User: The target is a cupin from an Acholeplasmataceae bacterium: MIENIYQDIKHLVEEEVVDEIFSSEIVKISRISSTNQTTDWFDEKWKEVAILLEGEAIIEFLDRKVEMIKGDIIKIKPHEVHRVINTSPKGLWLAIYFKDK

The starting antibody Fv, numbered sequentially along each chain, is: VH: DVQLQESGPSLVKPSQTLSLTCSVTGDSKAGWRVSWIRKFPGNRLEYMGYVLIDGKTNYNPSLKSRISITRDTSKNQYYLDLNSVTTEDTATYYCANNGGEYWGQGTLVTVSA VL: DIVLTQSPATLSVTPGNSVSLSCRASQSIRRYLHWYQQKSHESPRLLIKYASQRASGIPSRFRGRGRGTRFRLSINSVETEDFGMYFCQQDRQLPETFGGGTKLEIK

Predicted structure:
């Protein structure tokens, strides 16, 4: 169980590490740690609010890109296809997924 | 495994419409965005445009009056139409998926009388 | 349109030696610069995305760097399979554009 978002962070070379903080039928909260790598493409059915706590990244949509630095917040609609280009040696995210209706 | 494959005529007469098909197989994500790119004699590459799974398009302004990119999602096929071709449209035509990670093998189209 | 200028046009190298290829943009494209390899009779192959990230399956001898208007692709200890054309491509601004290419050939 994570009691501090900045403690016990693991980083893998080839993929993000996802640690569950909270999960219910309507809300999921995860800590995500990254290295300088690009994720696969996501098509999530839940609405997402993601906060970049450490590092830099680009959120790539099919027809637009959003640059993010530490402290930036992005809101992603259900089924808004995207992937994450993590551009710093280490990165840390707080991701909140929830049903919207 | 993702595969893209171009097909269509290898010879088109001037003033006609060049029509090509890109067939996409494998991962369902491969067809979310399909782009067309052409390579002229002399190794010059030109981005032509794309179509998204929802039908939204974006075209290179240099081709906007002549180009149409469409799709049939039930067949996983994506279509390029280039109207009113001239010999300057002679090129190898490629389709590519989102992010340029997979490309078709390319098909040479010669525009000649 | 954003113009990408690649230099040199041709680079001759003996296998085992290292090389560096240049791509210069007519205006800042931040890190939105990608590198492709194209061998004779093959499709382009994505090597580097976003200036510095190797695409899946690309050997570590390929390294990209740069930001803004100046970018380089380095190939450490060139292997015989590396000969061919190299293109940079930007997608900071539509339409996407490609550089004119650098031909890497055996010396």
């Amino acid at each position: 169980m994570i009691e501090n978002i900045y403690q016990d962070i693991k980083h893998l070379v080839e993929e993000e590490v996802v640690d569950e903080i909270f999960s219910s039928e309507i809300v999921k909260i995860s800590r995500i740690s990254s290295t300088n790598q690009t994720t696969d493409w996501f098509d999530e059915k839940w609405k997402e609010v993601a906060i970049l706590l450490e590092g830099e990244a680009i959120i790539e949509f099919l027809d637009r890109k959003v640059e993010m630095i530490k402290g930036d917040i992005i809101k992603i609609k259900p089924h808004e296809v995207h992937r994450v280009i993590n551009t710093s040696p280490k990165g840390l995210w707080l991701a909140i997924y929830f049903k919207d209706k | 495994d993702v595969q893209l494959q171009e097909s269509g005529p290898s010879l088109v007469k001037p003033s006609q419409t060049l029509s090509l098909t890109c067939s996409v197989t494998g991962d369902s994500k491969a067809g979310w965005r399909v782009s067309w790119i052409r390579k002229f004699p002399g190794n010059r590459l030109e981005y032509m445009g794309y179509v998204l799974i929802d039908g939204k398009t974006n075209y290179n302004p240099s081709l906007k009056s002549r180009i149409s990119i469409t799709r049939d999602t039930s067949k996983n096929q994506y279509y390029l139409d280039l109207n009113s071709v001239t010999t300057e449209d002679t090129a190898t035509y490629y389709c590519a998926n989102n992010g340029g990670e997979y490309w078709g093998q390319g098909t040479l189209v010669t525009v000649s009388a | 349109d954003i113009v990408l200028t690649q230099s040199p046009a041709t680079l001759s190298v003996t296998p085992g030696n290292s090389v560096s290829l240049s791509c210069r943009a007519s205006q800042s494209i931040r890190r939105y610069l990608h590198w492709y390899q194209q061998k004779s009779h093959e499709s382009p192959r994505l090597l580097i995305k976003y200036a510095s990230q190797r695409a899946s399956g690309i050997p570590s001898r390929f390294r990209g760097r740069g930001r803004g208007t100046r970018f380089r692709l380095s190939i450490n200890s060139v292997e015989t399979e590396d000969f061919g054309m190299y293109f940079c491509q930007q997608d900071r601004q539509l339409p996407e554009t490609f550089g004119g290419g650098t031909k890497l050939e055996i010396k």

Expert: Every structure and binding outcome here comes from computation, not experiment.

User: Where does heavy-chain Y50→S land relative to the starting design?

Expert: Below it in predicted binding, so the start remains the working design. The tyrosine only grazes target D63, and the serine candidate has no reliable pose, leaving the cause unclear.

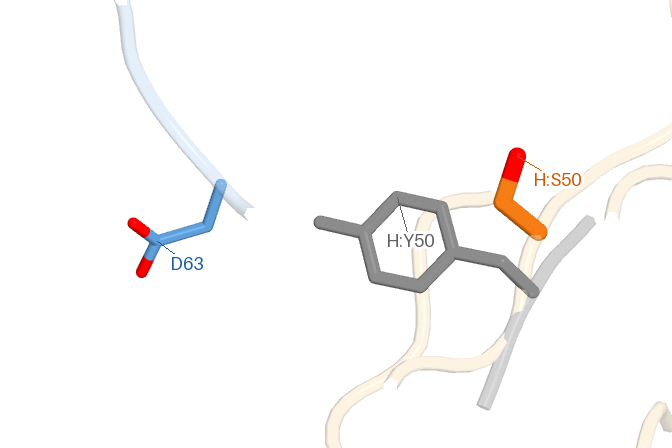
Heavy-chain Y50→S near target D63, with the old side chain gray, the new one orange and target residues blue. In every panel, a dashed line is a polar contact in that particular model; the description keeps to bonds found in a majority of the models.

User: Is heavy-chain W32→Y worth synthesizing for tighter binding?

Expert: Likely yes: predicted binding improves, and this becomes the working design. Tyrosine keeps tryptophan's packing against target W41, L62 and V81 but leaves D43, while the heavy-chain N98 backbone gains a hydrogen bond to target R83. The smaller ring may fit this hydrophobic patch better.

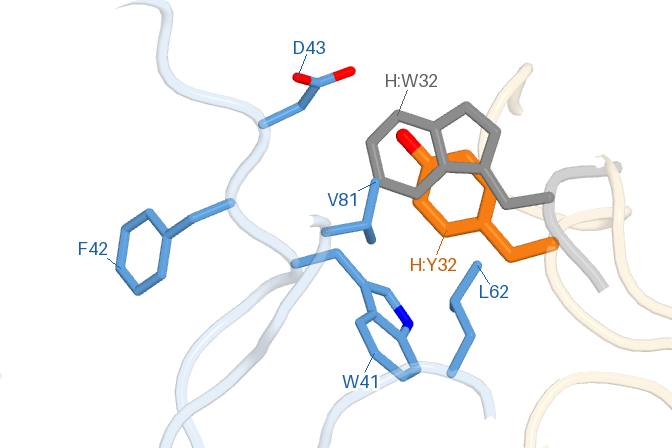
Heavy-chain W32→Y among target W41, D43, L62 and V81.

User: Which way does heavy-chain R33→N move binding?

Expert: Sharply downward in the prediction, so arginine stays. It hydrogen-bonds to the target's L62 backbone, which the shorter asparagine may not reach, though this candidate's pose is too uncertain to tell.

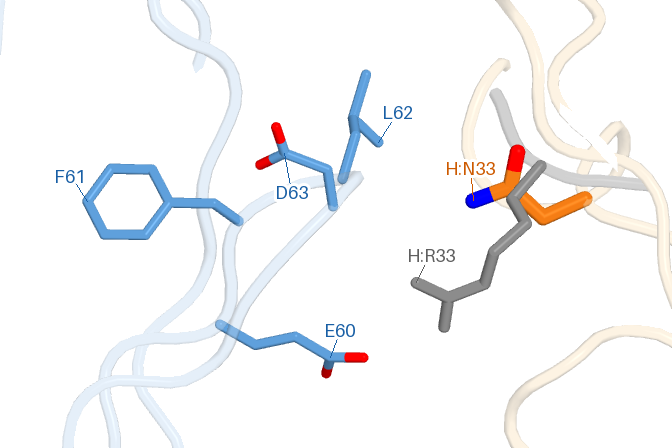
Heavy-chain R33→N beside target E60, F61, L62 and D63.

User: How does light-chain R30→K with Y32→L compare with the working design?

Expert: On par in the model, so neither change is kept. Lysine preserves arginine's salt bridge to target E67. Leucine loses tyrosine's packing and hydrogen bond there, but rests against target I58 and K65, which may compensate.

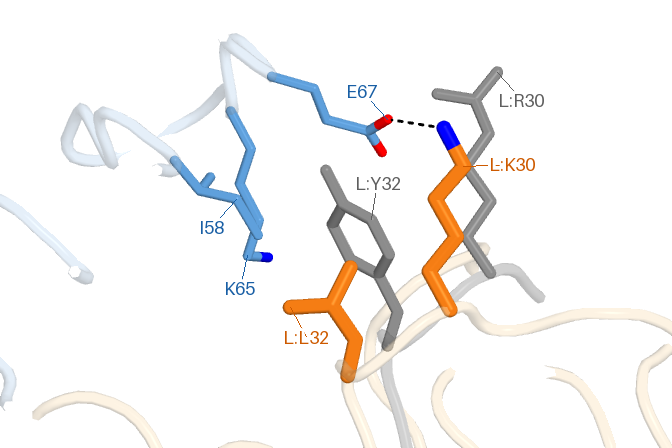
Light-chain R30→K and Y32→L near target I58, K65 and E67.

User: Is heavy-chain L52→H worth making?

Expert: No, it is predicted to bind worse, and leucine stays. Both side chains lie against target L62 and D63, so the contacts explain little. A polar ring may suit L62 less than an aliphatic group does.

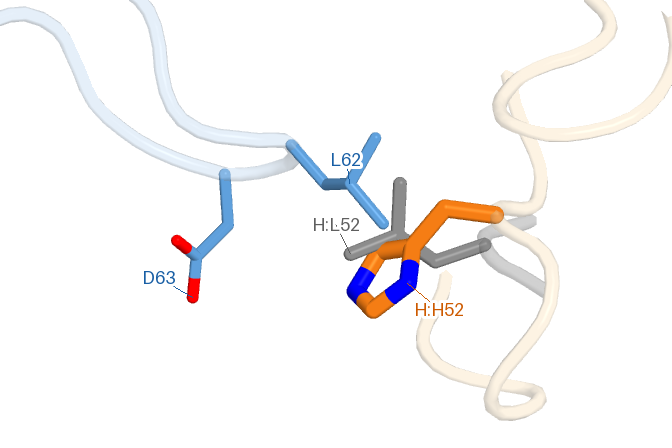
Heavy-chain L52→H against target L62 and D63.

User: In which direction does heavy-chain R33→F shift binding?

Expert: Predicted binding falls steeply, and the candidate is dropped. Phenylalanine only brushes target L62 and has no side-chain donor to replace arginine's backbone hydrogen bond. The bond from heavy-chain N98 to target R83 also disappears.

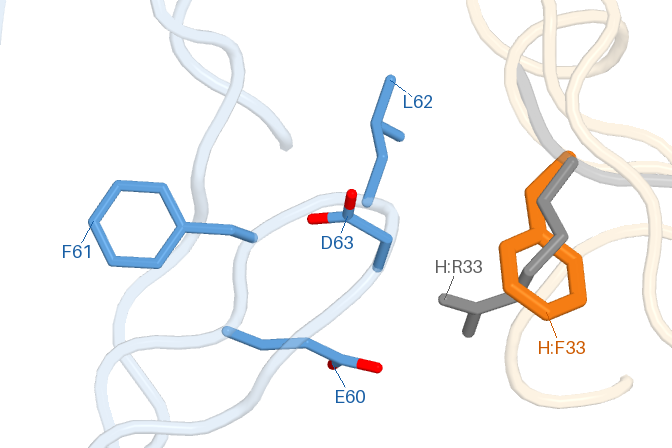
Heavy-chain R33→F beside target E60, F61, L62 and D63.

User: Where does heavy-chain R33→L land?

Expert: Far below the working design in the model, so it is set aside. Leucine makes scant contact with target L62, and the same two hydrogen bonds go. Hydrophobicity seems a poor substitute for arginine's long, polar reach.

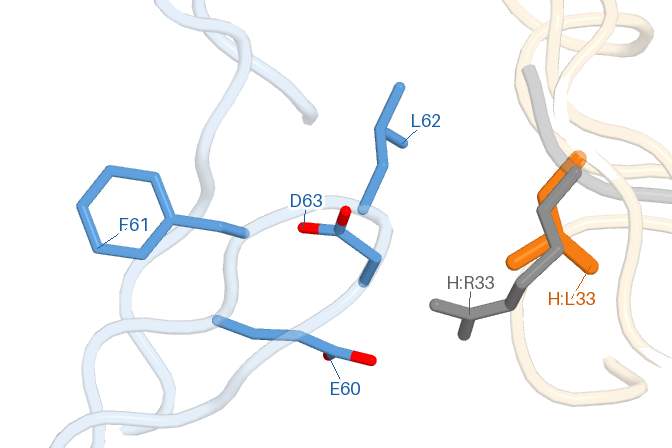
Heavy-chain R33→L beside target E60, F61, L62 and D63.

User: Would heavy-chain L52→I with light-chain R30→Y be worth synthesizing?

Expert: Likely yes: binding is predicted to improve, and both enter the working design. Isoleucine keeps leucine's packing on target L62 and D63. Tyrosine gives up arginine's salt bridge to target E67, but hydrogen-bonds to E56 and lies against I58 and E67. Light-chain R92 now supplies that bridge. Neither change can be credited alone.

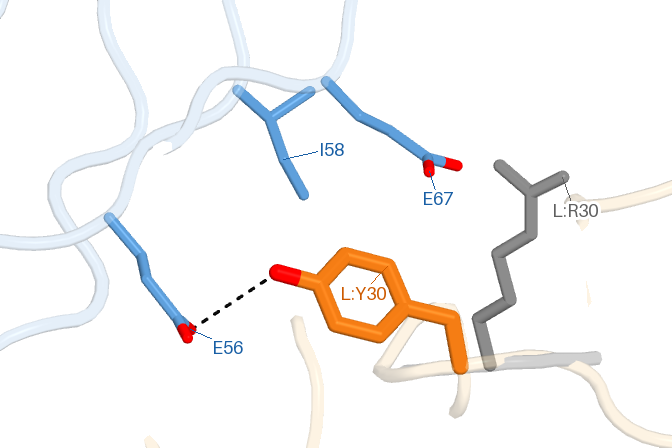
Light-chain R30→Y near target E56, I58 and E67.

User: Which way does light-chain Y32→L alone move binding?

Expert: Neither way appreciably, by prediction, so tyrosine stays. Leucine keeps the packing on target I58 and K65 while losing the packing and hydrogen bond at E67. That bond appears dispensable, perhaps because light-chain R92 also engages E67.

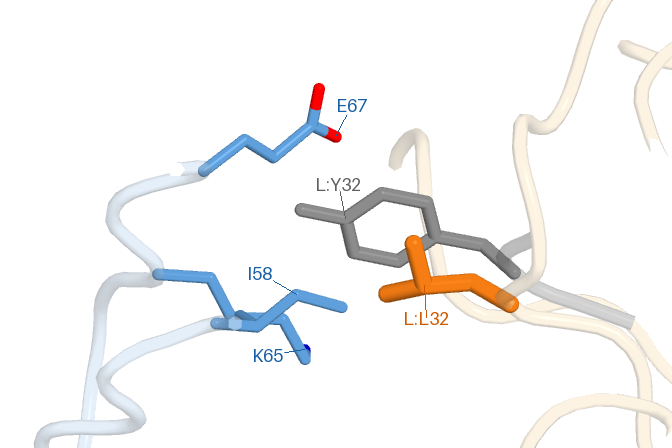
Light-chain Y32→L near target I58, K65 and E67.

User: Where does light-chain R31→K stand against the working design?

Expert: Above it in predicted binding, and it is carried forward. Arginine simply rests on target T87, whereas lysine also hydrogen-bonds to its backbone. Light-chain Y30 gains a hydrogen bond to T87 and loses its packing on target E67. The slimmer tip may help both neighbors settle against this loop.

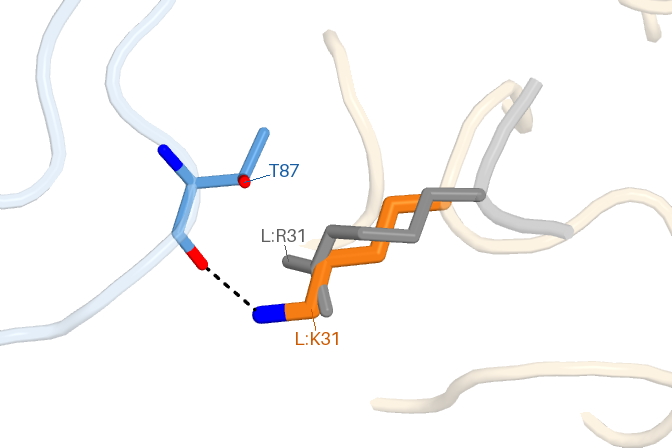
Light-chain R31→K at target T87.

User: Is heavy-chain R33→W a candidate to synthesize?

Expert: No, it is expected to bind far worse, and arginine remains. Despite sitting near the like-charged target R83, arginine now bridges to target E60 as well as bonding to the L62 backbone. Tryptophan packs against L62 but makes neither polar link, suggesting that bulk cannot replace them.

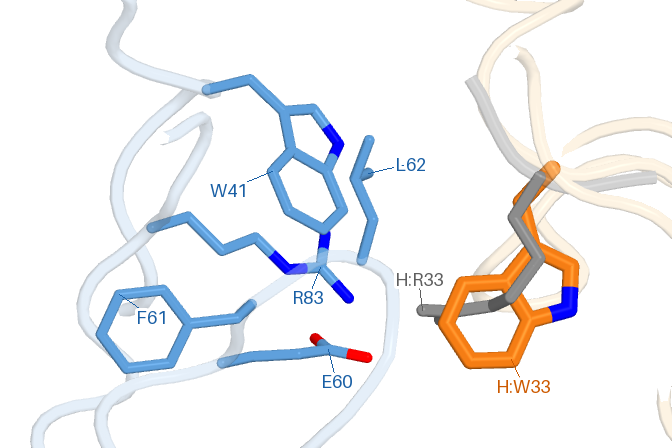
Heavy-chain R33→W among target W41, E60, L62 and R83.

User: Which direction does binding take with heavy-chain Y50→L and light-chain Y50→M?

Expert: Downward in the model, so both are dropped. The heavy-chain tyrosine now rests on target D63, but leucine finds no lasting contact. On the light chain, methionine retains target I85 and loses I58. Either lost ring could be responsible.

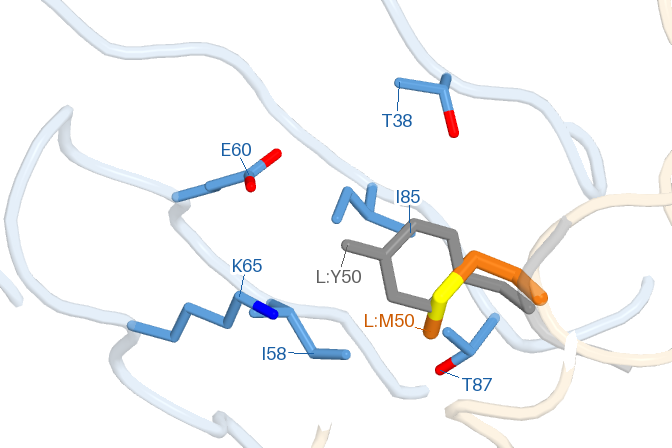
Light-chain Y50→M near target I58, E60, K65 and I85.

User: Where does heavy-chain Y32→F with light-chain Y30→G land?

Expert: Far below the working design in predicted binding, and neither is kept. Phenylalanine still packs against target W41, L62 and V81. Glycine forfeits hydrogen bonds to target E56 and T87 and packing on I58, making it the likelier cause, though the pairing cannot prove that.

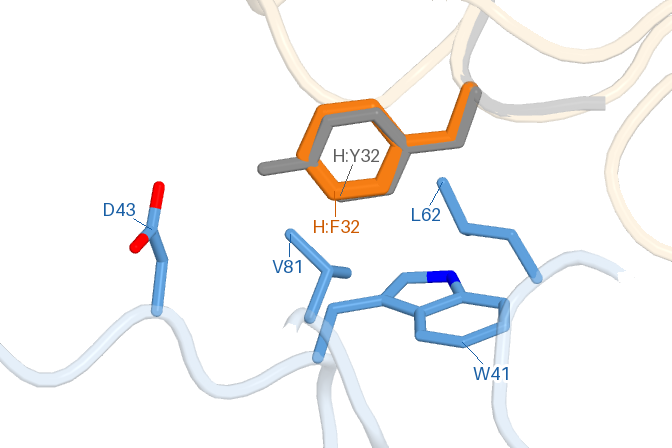
Heavy-chain Y32→F among target W41, D43, L62 and V81.

User: Is light-chain Y50→F worth making?

Expert: Probably not: predicted binding looks unchanged, so tyrosine stays. Either ring covers target I58 and I85, suggesting that the hydroxyl adds little on these hydrophobic strand residues.

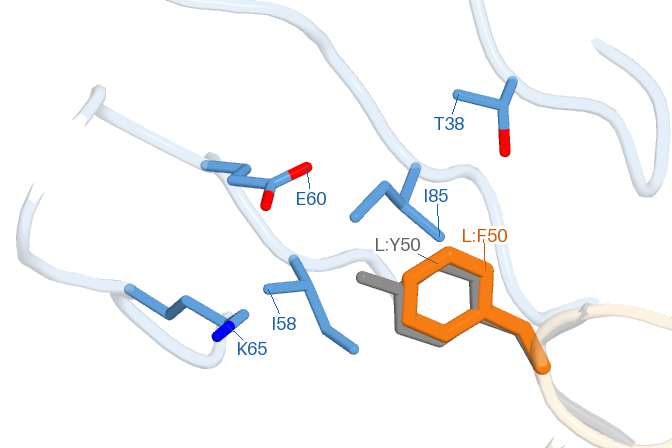
Light-chain Y50→F near target I58, E60, K65 and I85.

User: Which way does light-chain R92→L shift binding?

Expert: Downward in the prediction, so arginine is retained. Its salt bridge to target E67 gives way to a glancing contact from leucine. That acidic residue seems to favor a positive partner.

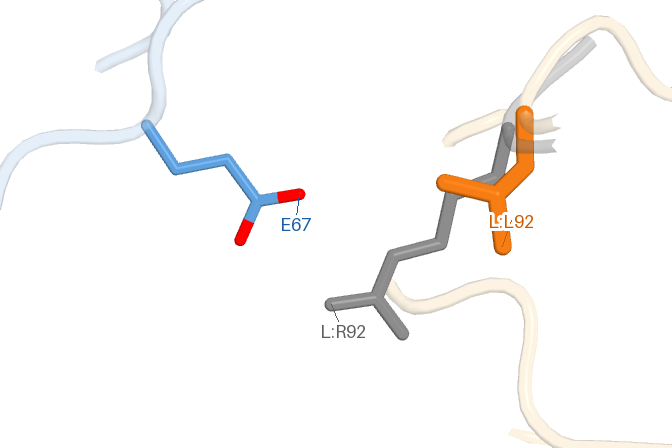
Light-chain R92→L beside target E67.

User: How does heavy-chain Y32→I with light-chain K31→R rank?

Expert: Far below the working design in predicted binding, so both are discarded. Isoleucine keeps target W41 but loses the ring's contacts with L62 and V81. Arginine retains lysine's contacts with target T87 and adds a hydrogen bond there and a salt bridge to E56, while light-chain Y30 loses its bond to T87. The missing ring is a plausible cause, but restoring arginine also undoes an earlier gain.

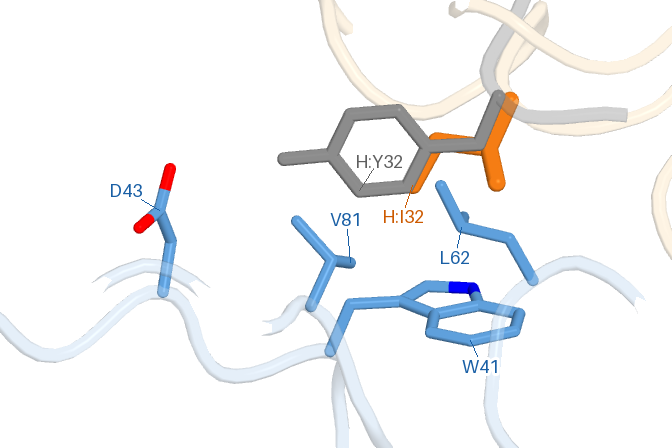
Heavy-chain Y32→I among target W41, D43, L62 and V81.

User: Which design is best overall?

Expert: The one with heavy-chain W32→Y and L52→I and light-chain R30→Y and R31→K, predicted to bind far better than the start, with a confidently modelled interface: VH: DVQLQESGPSLVKPSQTLSLTCSVTGDSKAGYRVSWIRKFPGNRLEYMGYVIIDGKTNYNPSLKSRISITRDTSKNQYYLDLNSVTTEDTATYYCANNGGEYWGQGTLVTVSA VL: DIVLTQSPATLSVTPGNSVSLSCRASQSIYKYLHWYQQKSHESPRLLIKYASQRASGIPSRFRGRGRGTRFRLSINSVETEDFGMYFCQQDRQLPETFGGGTKLEIK

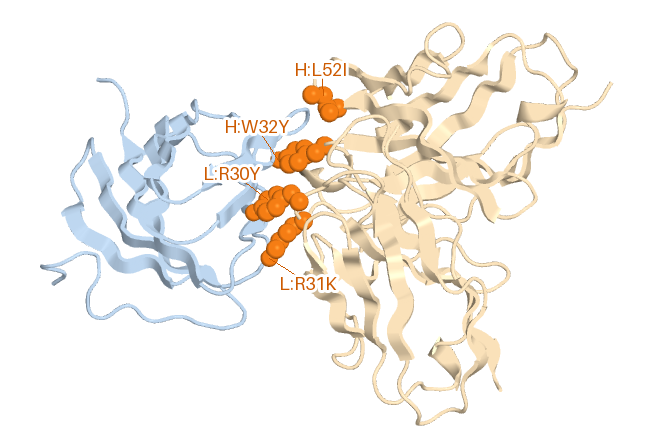
The final complex, with the target pale blue, the binder pale orange and the changed side chains as orange spheres.

User: What does this target want from a binder?

Expert: On the heavy chain, the predictions favor arginine at 33, reaching target E60 and the L62 backbone, and tyrosine at 32, covering target W41, L62 and V81. They also favor an aliphatic side chain at 52 against target L62, and tyrosine at 50 beside D63.

On the light chain, they favor tyrosine at 30 spanning target E56, I58 and T87, lysine at 31 for the T87 backbone, and arginine at 92 for E67. Position 50 accepts tyrosine or phenylalanine over target I58 and I85, and 32 tolerates leucine. Salt bridges from heavy-chain K29, K56 and E101 to target D40, D63 and R83, and from light-chain R67 and D91 to target E56 and K65, complete the modelled interface alongside light-chain Q53's hydrogen bonds, though none of these positions is varied.

Above all, the predictions disfavor replacing heavy-chain R33. They also argue against histidine at heavy-chain 52, serine at heavy-chain 50 and losing the charge at light-chain 92. Removing the rings at heavy-chain 32 or light-chain 30 looks risky too, although that evidence comes only from paired changes.